The starting design was a 117-residue nanobody (VHH) against an AlpA family transcriptional regulator from Tamilnaduibacter salinus. All structures and binding outcomes were predicted, and none was checked by experiment.

Target: MLKETNTSPHDQTETFLRRHEVEKLTGLGRSTIYLWMRQGHFPRPFKIGPRAVAWKRSSIQAWMDQRGGAA

Starting design: QVQLVESGGGLVQSGDSLRLSCTASGRTFGIDIMGWYRQAPGKRRELVADIFKGGEIFYADSVKGRFTISRDNTKDTVYLQMNSLKPEDTAVYYCNAFDETFFKDYWGKGTQVTVSS

Computed backbone of the complex, before any changes:
């Protein structure tokens, strides 16, 4: 059964974010991103090449949505 | 491409100190973070302390104030000074190095630390 194609604006396109873009989107610094990843408290990236990783924007958004309730 | 060799583990009594060291060799240029993890029997491996190439440091809450991590970049060596040891610190301690270029962790074989009361 095909799902409806009606999606919210930030579900329309998946994009891949490099670390600098993740920093800009989340406000976190490089060291905090790596530390929280190593602690299991931040999404891990996936490899897009032998020397390149990226995060899915949807994964970062989900993480931010979860944190927004914890103020 | 990176080999890590730990030393300094052993059997000590509660309240004693130990100093662990770990030297990285091979292609170490991309190593940004060195650190220590530990794993007690039946438990998951947990982060104990990290030190970034630029000097930023993290400690797990359970070891703050008792353990000190330091790094000698000229020798590609990381140290863990463990003071006021408790039986709860008993674990295999693993050296870790994180290569940011390849986004890859390297692990030592581990060194046993046993703290008796």
């Amino acid at each position: 059964m095909l799902k409806e194609t009606n999606t919210s604006p930030h579900d329309q396109t998946e994009t891949f974010l490099r670390r600098h873009e993740v920093e800009k989107l989340t406000g976190l610094g490089r060291s905090t991103i790596y530390l929280w990843m190593r602690q299991g408290h931040f999404p891990r990236p996936f490899k897009i090449g032998p020397r390149a990783v990226a995060w899915k924007r949807s994964s970062i958004q989900a993480w931010m949505d979860q944190r927004g309730g914890a103020a | 491409q990176v080999q890590l060799v730990e030393s300094g583990g052993g059997l000590v009594q509660s309240g004693d100190s130990l100093r662990l060291s770990c030297t990285a060799s091979g292609r170490t240029f991309g190593i940004d973070i060195m650190g220590w993890y530990r794993q007690a029997p039946g438990k998951r491996r947990e982060l104990v302390a990290d030190i970034f190439k630029g000097g930023e440091i993290f400690y797990a809450d359970s070891v703050k104030g008792r353990f000190t991590i330091s790094r000698d970049n000229t020798k590609d060596t990381v140290y863990l000074q463990m003071n006021s040891l408790k039986p709860e610190d008993t674990a295999v301690y693993y050296c870790n190095a994180f290569d940011e270029t390849f986004f890859k962790d390297y692990w030592g074989k581990g060194t046993q630390v046993t703290v008796s009361s």

Both chains were numbered sequentially, without an antibody numbering scheme. The binder lay against a target helix, with D32 pairing with the target's R30, and D50, N96 and D105 converging on its R38. In CDR3, E100 paired with the target's R19 and R30 and hydrogen-bonded to its Y34, while F103 rested on its Y34, M37, P45 and V53.

Trial 1 introduced F58W in CDR2, where phenylalanine had rested on the target's L35. The model indicated that binding would probably improve. The larger ring kept that contact and reached the target's Q39, which may explain the gain. Binder Y37 also formed a hydrogen bond to the target's R38 backbone, and D105 paired with its R44. This variant became the incumbent.

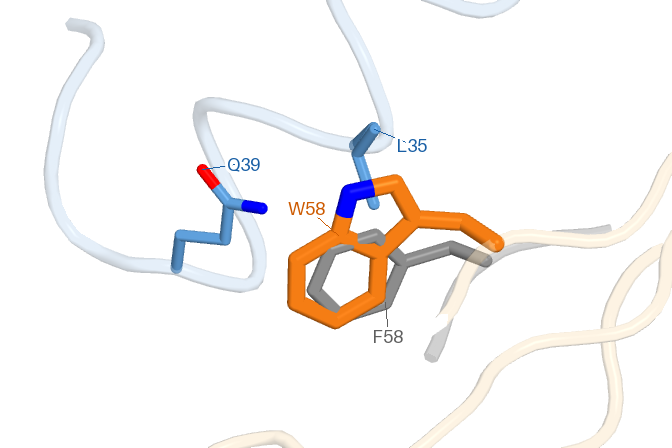
F58W beside target L35 and Q39, with the old side chain gray, the new one orange and target residues blue. Each close-up shows one of several predicted models, with close polar atoms joined by dashes; the text goes by what most predictions agree on, which may be fewer bonds.

Trial 2 combined F98L and F102I in CDR3, replacing rings that lay against the target's Y34 and R51, respectively. The pair made predicted binding far weaker and was dropped. Both new side chains only grazed the target, suggesting that broad aromatic faces suited one or both sites better.

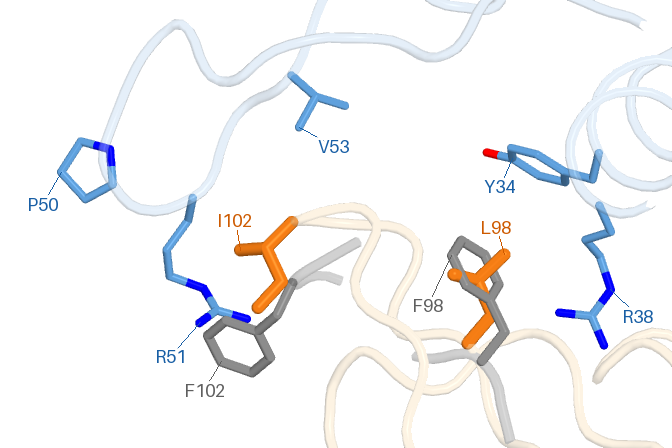
F102I and F98L with target Y34, R38, P50, R51 and V53.

Trial 3 made I33L and G35S in CDR1. The isoleucine had contacted the target's Y34 and R38, and the glycine had skimmed R38. Per the model, the mutations probably impaired recognition, and neither was kept. The binder shifted, leucine held only Y34, and serine found no stable partner. Binder D50 lost its salt bridge to R38, a plausible cost.

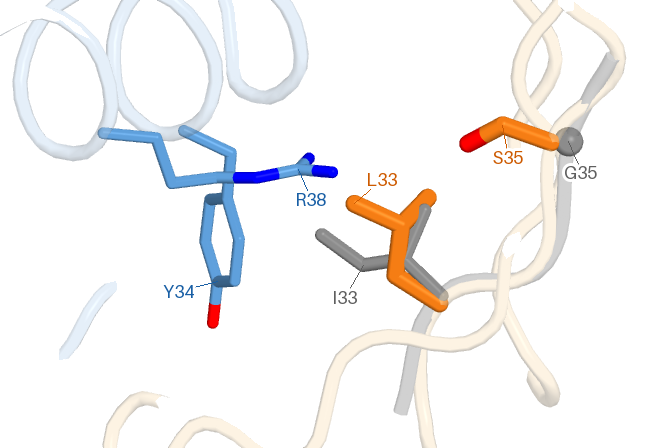
I33L and G35S near target Y34 and R38, with the old binder laid onto the new pose.

Trial 4 paired the reversion W58F with F102L, at positions touching the target's L35 and Q39 and its R51, respectively. Swapping these in left a weaker predicted binder, so the incumbent stood. Position 58 no longer reached Q39, and leucine merely brushed the target's K47. Either loss could have contributed.

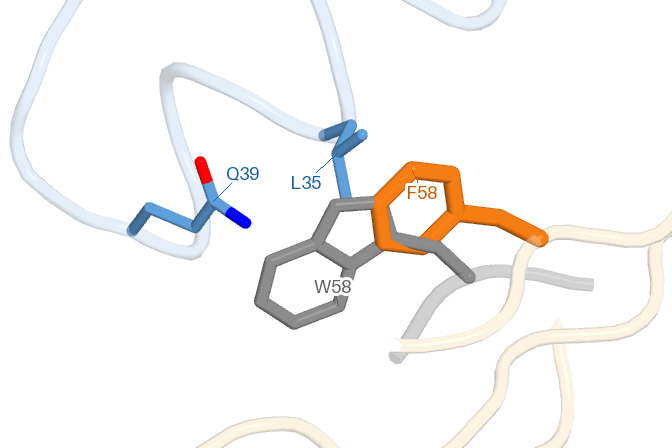
W58F with target L35 and Q39.

Trial 5 joined W58F to T101S and D105F in CDR3. The tryptophan had contacted the target's L35 and Q39, the threonine had grazed its R51, and the aspartate had paired with its R38 and R44. With these mutations, the predicted interaction was severely undermined, and they were discarded. The model could not place the binder reliably. Removing a charge partner of two arginines was a possible cause, but it was not tested alone.

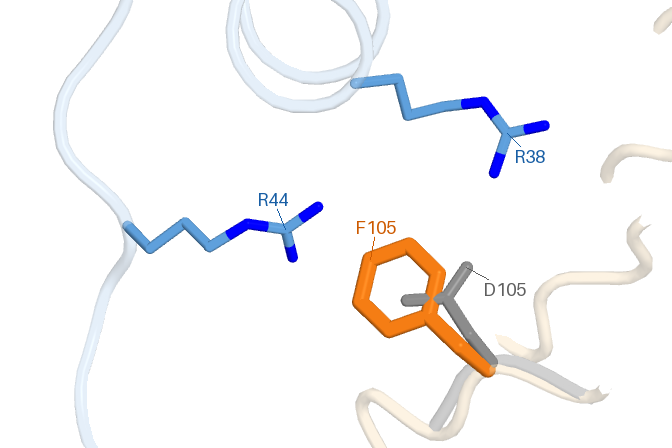
D105F near target R38 and R44, with the variant laid onto the earlier design's pose.

Trial 6 introduced D32E and F102W, where aspartate had paired with the target's R30 and phenylalanine had lain against its R51. With both in place, binding was expected to improve. The longer glutamate kept the salt bridge and also packed against R30. Tryptophan spread across the target's P50 and R51, with a backbone hydrogen bond to its K47. Either extension might have helped, and both entered the incumbent.

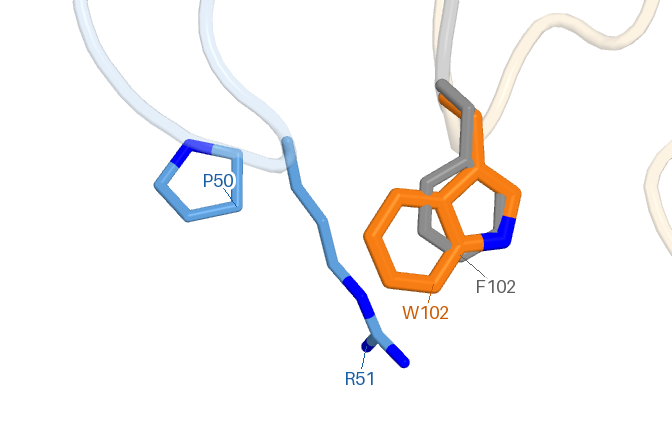
F102W with target P50 and R51.

Trial 7 tested F52R in CDR2, at a ring then touching the target's S31 and Y34. The mutation made predicted binding much weaker and was rejected. No dependable pose emerged, perhaps because a long, positive side chain was poorly suited to a helix already bearing R30 and R38.

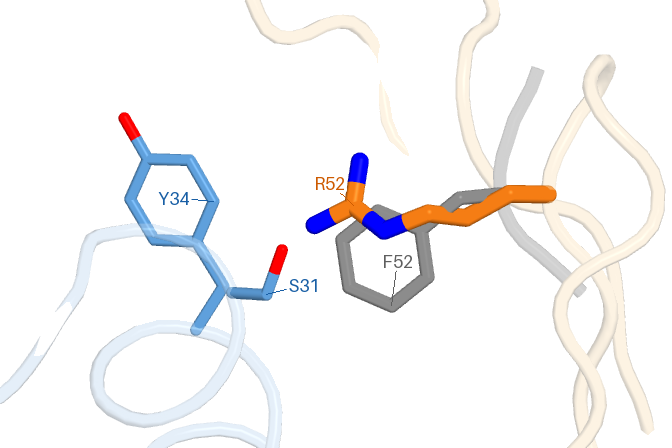
F52R with target S31 and Y34.

Trial 8 made D50S in CDR2, replacing a salt-bridge partner of the target's R38. According to the model, this probably impaired recognition, and the aspartate was retained. Serine made only marginal contact with the target's L35 and R38. As the sole mutation, it pointed to a need for negative charge here.

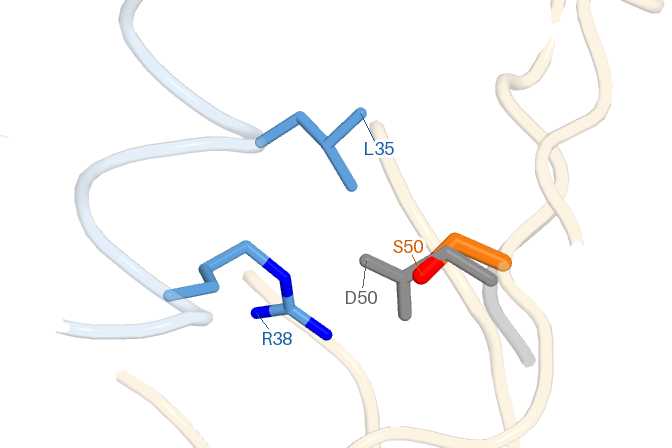
D50S with target L35 and R38.

Trial 9 combined F52V, F103W and K104E. Binder F52 had touched the target's S31 and Y34, F103 had covered its Y34, M37, P45 and V53, and K104 had lacked a lasting contact. The substitutions yielded a stronger predicted binder, which became the incumbent. Valine sat against the target's S31 and L35, tryptophan added its W55 to the existing contacts, and glutamate lightly touched its K47. Binder W58 also gained a hydrogen bond to the target's Q39. Fuller hydrophobic coverage and better charge matching were both plausible, but no mutation could be credited individually.

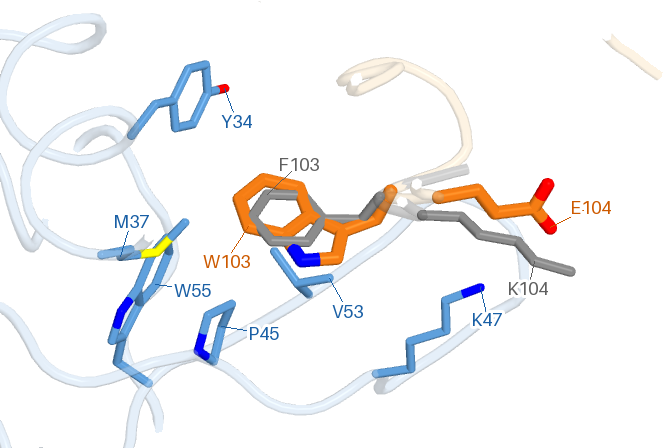
F103W and K104E with target Y34, M37, P45, K47, V53 and W55.

Trial 10 made D50Q and W103V. The aspartate had paired with the target's R38 and touched its L35, while the tryptophan had covered the patch around its M37 and V53. These mutations greatly undermined the modelled interaction and were not adopted. The binder's placement became uncertain, possibly because a charge pair and a large hydrophobic surface were removed together.

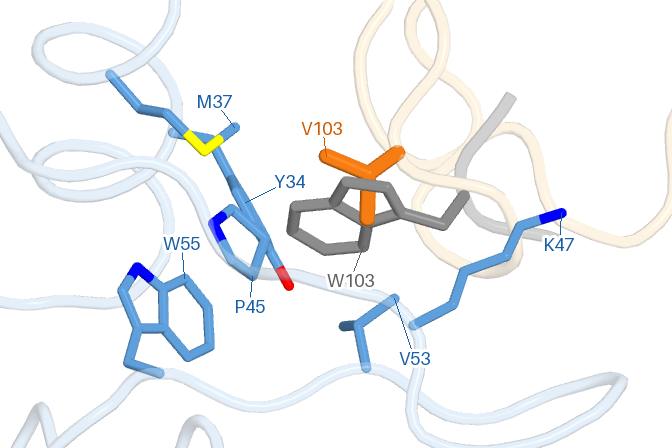
W103V with target Y34, M37, P45, K47, V53 and W55.

Trial 11 coupled D50A with V52I, altering the partner of the target's R38 and the valine against its S31 and L35. The model suggested that binding would be badly compromised, and the incumbent remained. Isoleucine preserved the valine's contacts, whereas alanine lost R38 and scarcely reached L35. The missing salt bridge was therefore the likelier cause.

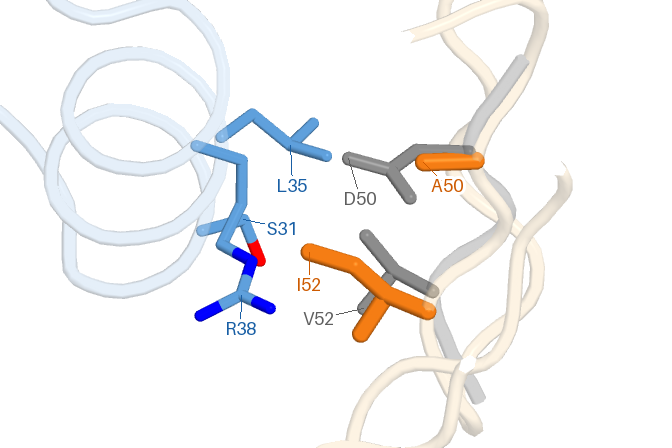
V52I and D50A with target S31, L35 and R38.

Trial 12 introduced I33V, V52N and W102E. The original residues had contacted the target's Y34, L35 and R38, its S31 and L35, and its K47, P50 and R51, respectively. The set made computed binding far weaker and was abandoned. Without a reliable pose, contacts could not explain the result, although each substitution reduced nonpolar surface.

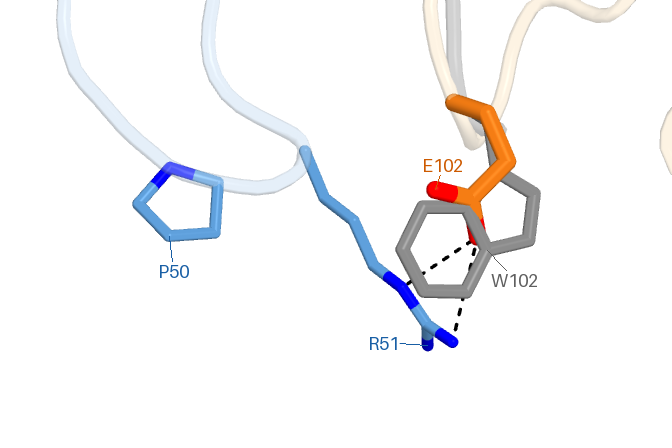
W102E with target P50 and R51.

Trial 13 made I33Y and F98E, at two positions bordering the target's Y34, with I33 also touching its L35 and R38. Per the model, the pair probably impaired recognition severely, and it was set aside. No convincing complex was obtained. Tyrosine may have crowded the helix, or glutamate may have been a poor substitute for ring packing.

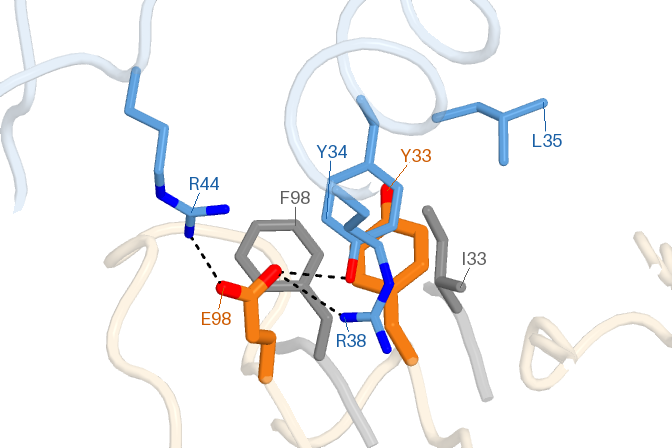
I33Y and F98E with target Y34, L35, R38 and R44.

Trial 14 tested D50Y, again replacing the aspartate against the target's L35 and R38. This swap left a far weaker predicted binder and was not kept. Tyrosine touched both residues but could not form the salt bridge, and binder W58 lost its hydrogen bond to the target's Q39. Bulk apparently could not stand in for charge.

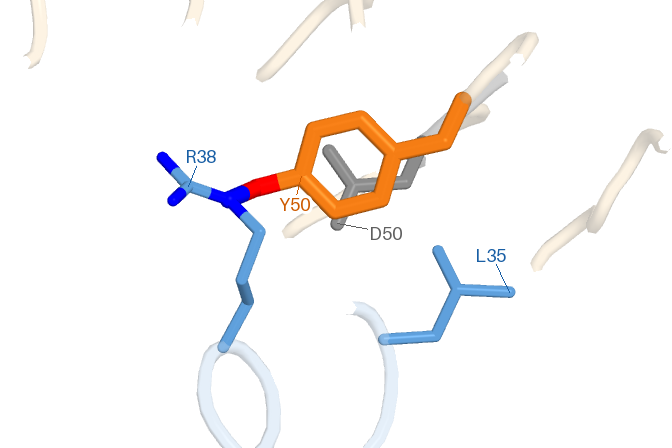
D50Y with target L35 and R38.

Trial 15 made T101L, at a residue only skimming the target's R51. The predicted interaction was essentially undisturbed, and the incumbent kept its threonine. Leucine made the same faint contact, suggesting that this side chain contributed little.

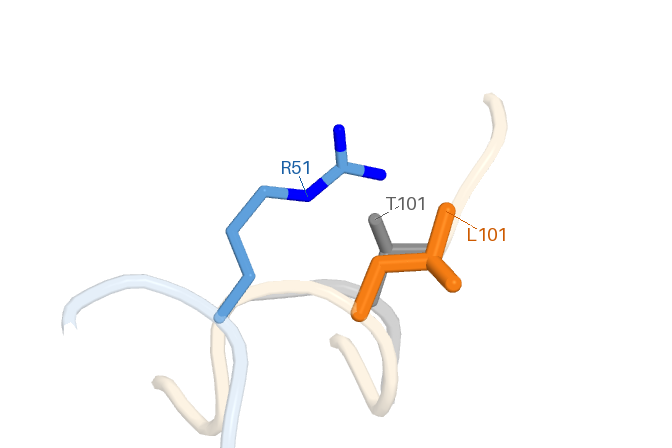
T101L with target R51.

Trial 16 combined D50I, V52P and N96Y. Binder D50 and N96 had engaged the target's R38 by a salt bridge and a hydrogen bond, and V52 had touched its S31 and L35. Binding was predicted to be heavily compromised, and the variant was rejected. The binder moved, bringing isoleucine onto the target's S31, Y34 and L35 and proline onto its R30. Tyrosine hydrogen-bonded to its Y34 and R38, but these contacts apparently did not offset the lost charge pair and altered placement.

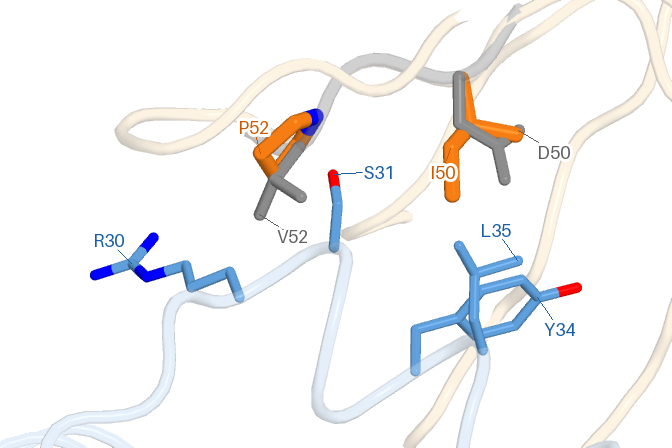
D50I and V52P with target R30, S31, Y34 and L35, the old binder laid onto the new pose.

The best design came from trial 9 and carried D32E, F52V, F58W, F102W, F103W and K104E. Its interface was modelled with confidence, and its predicted binding was far better than that of the start.

Final design: QVQLVESGGGLVQSGDSLRLSCTASGRTFGIEIMGWYRQAPGKRRELVADIVKGGEIWYADSVKGRFTISRDNTKDTVYLQMNSLKPEDTAVYYCNAFDETWWEDYWGKGTQVTVSS

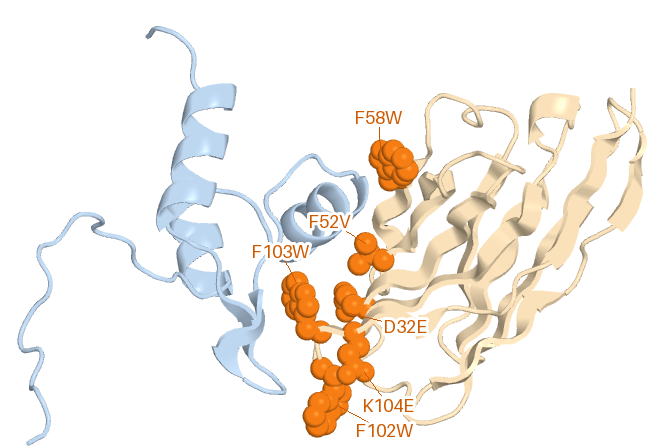
The final complex, with the target pale blue, the binder pale orange and side chains differing from the start as orange spheres.

Overall, the predictions favored acidic partners for the target's arginines, surrounded by hydrophobic packing. Binder D50 was the clearest requirement, since every variant lacking it fared worse. It engaged the target's R38 alongside D105 and N96, while E32 and E100 paired with the target's R30. Large aromatics were favored at binder position 58 by the target's Q39, at 102 over its P50 and R51, and at 103 on its Y34, M37, P45, V53 and W55, although only W58 was introduced alone. Binder I33, V52 and F98 supplied nonpolar contacts along the helix, while position 101 tolerated leucine. The predictions argued against neutralizing D50, placing arginine at 52, and combinations that shrank the interface aromatics.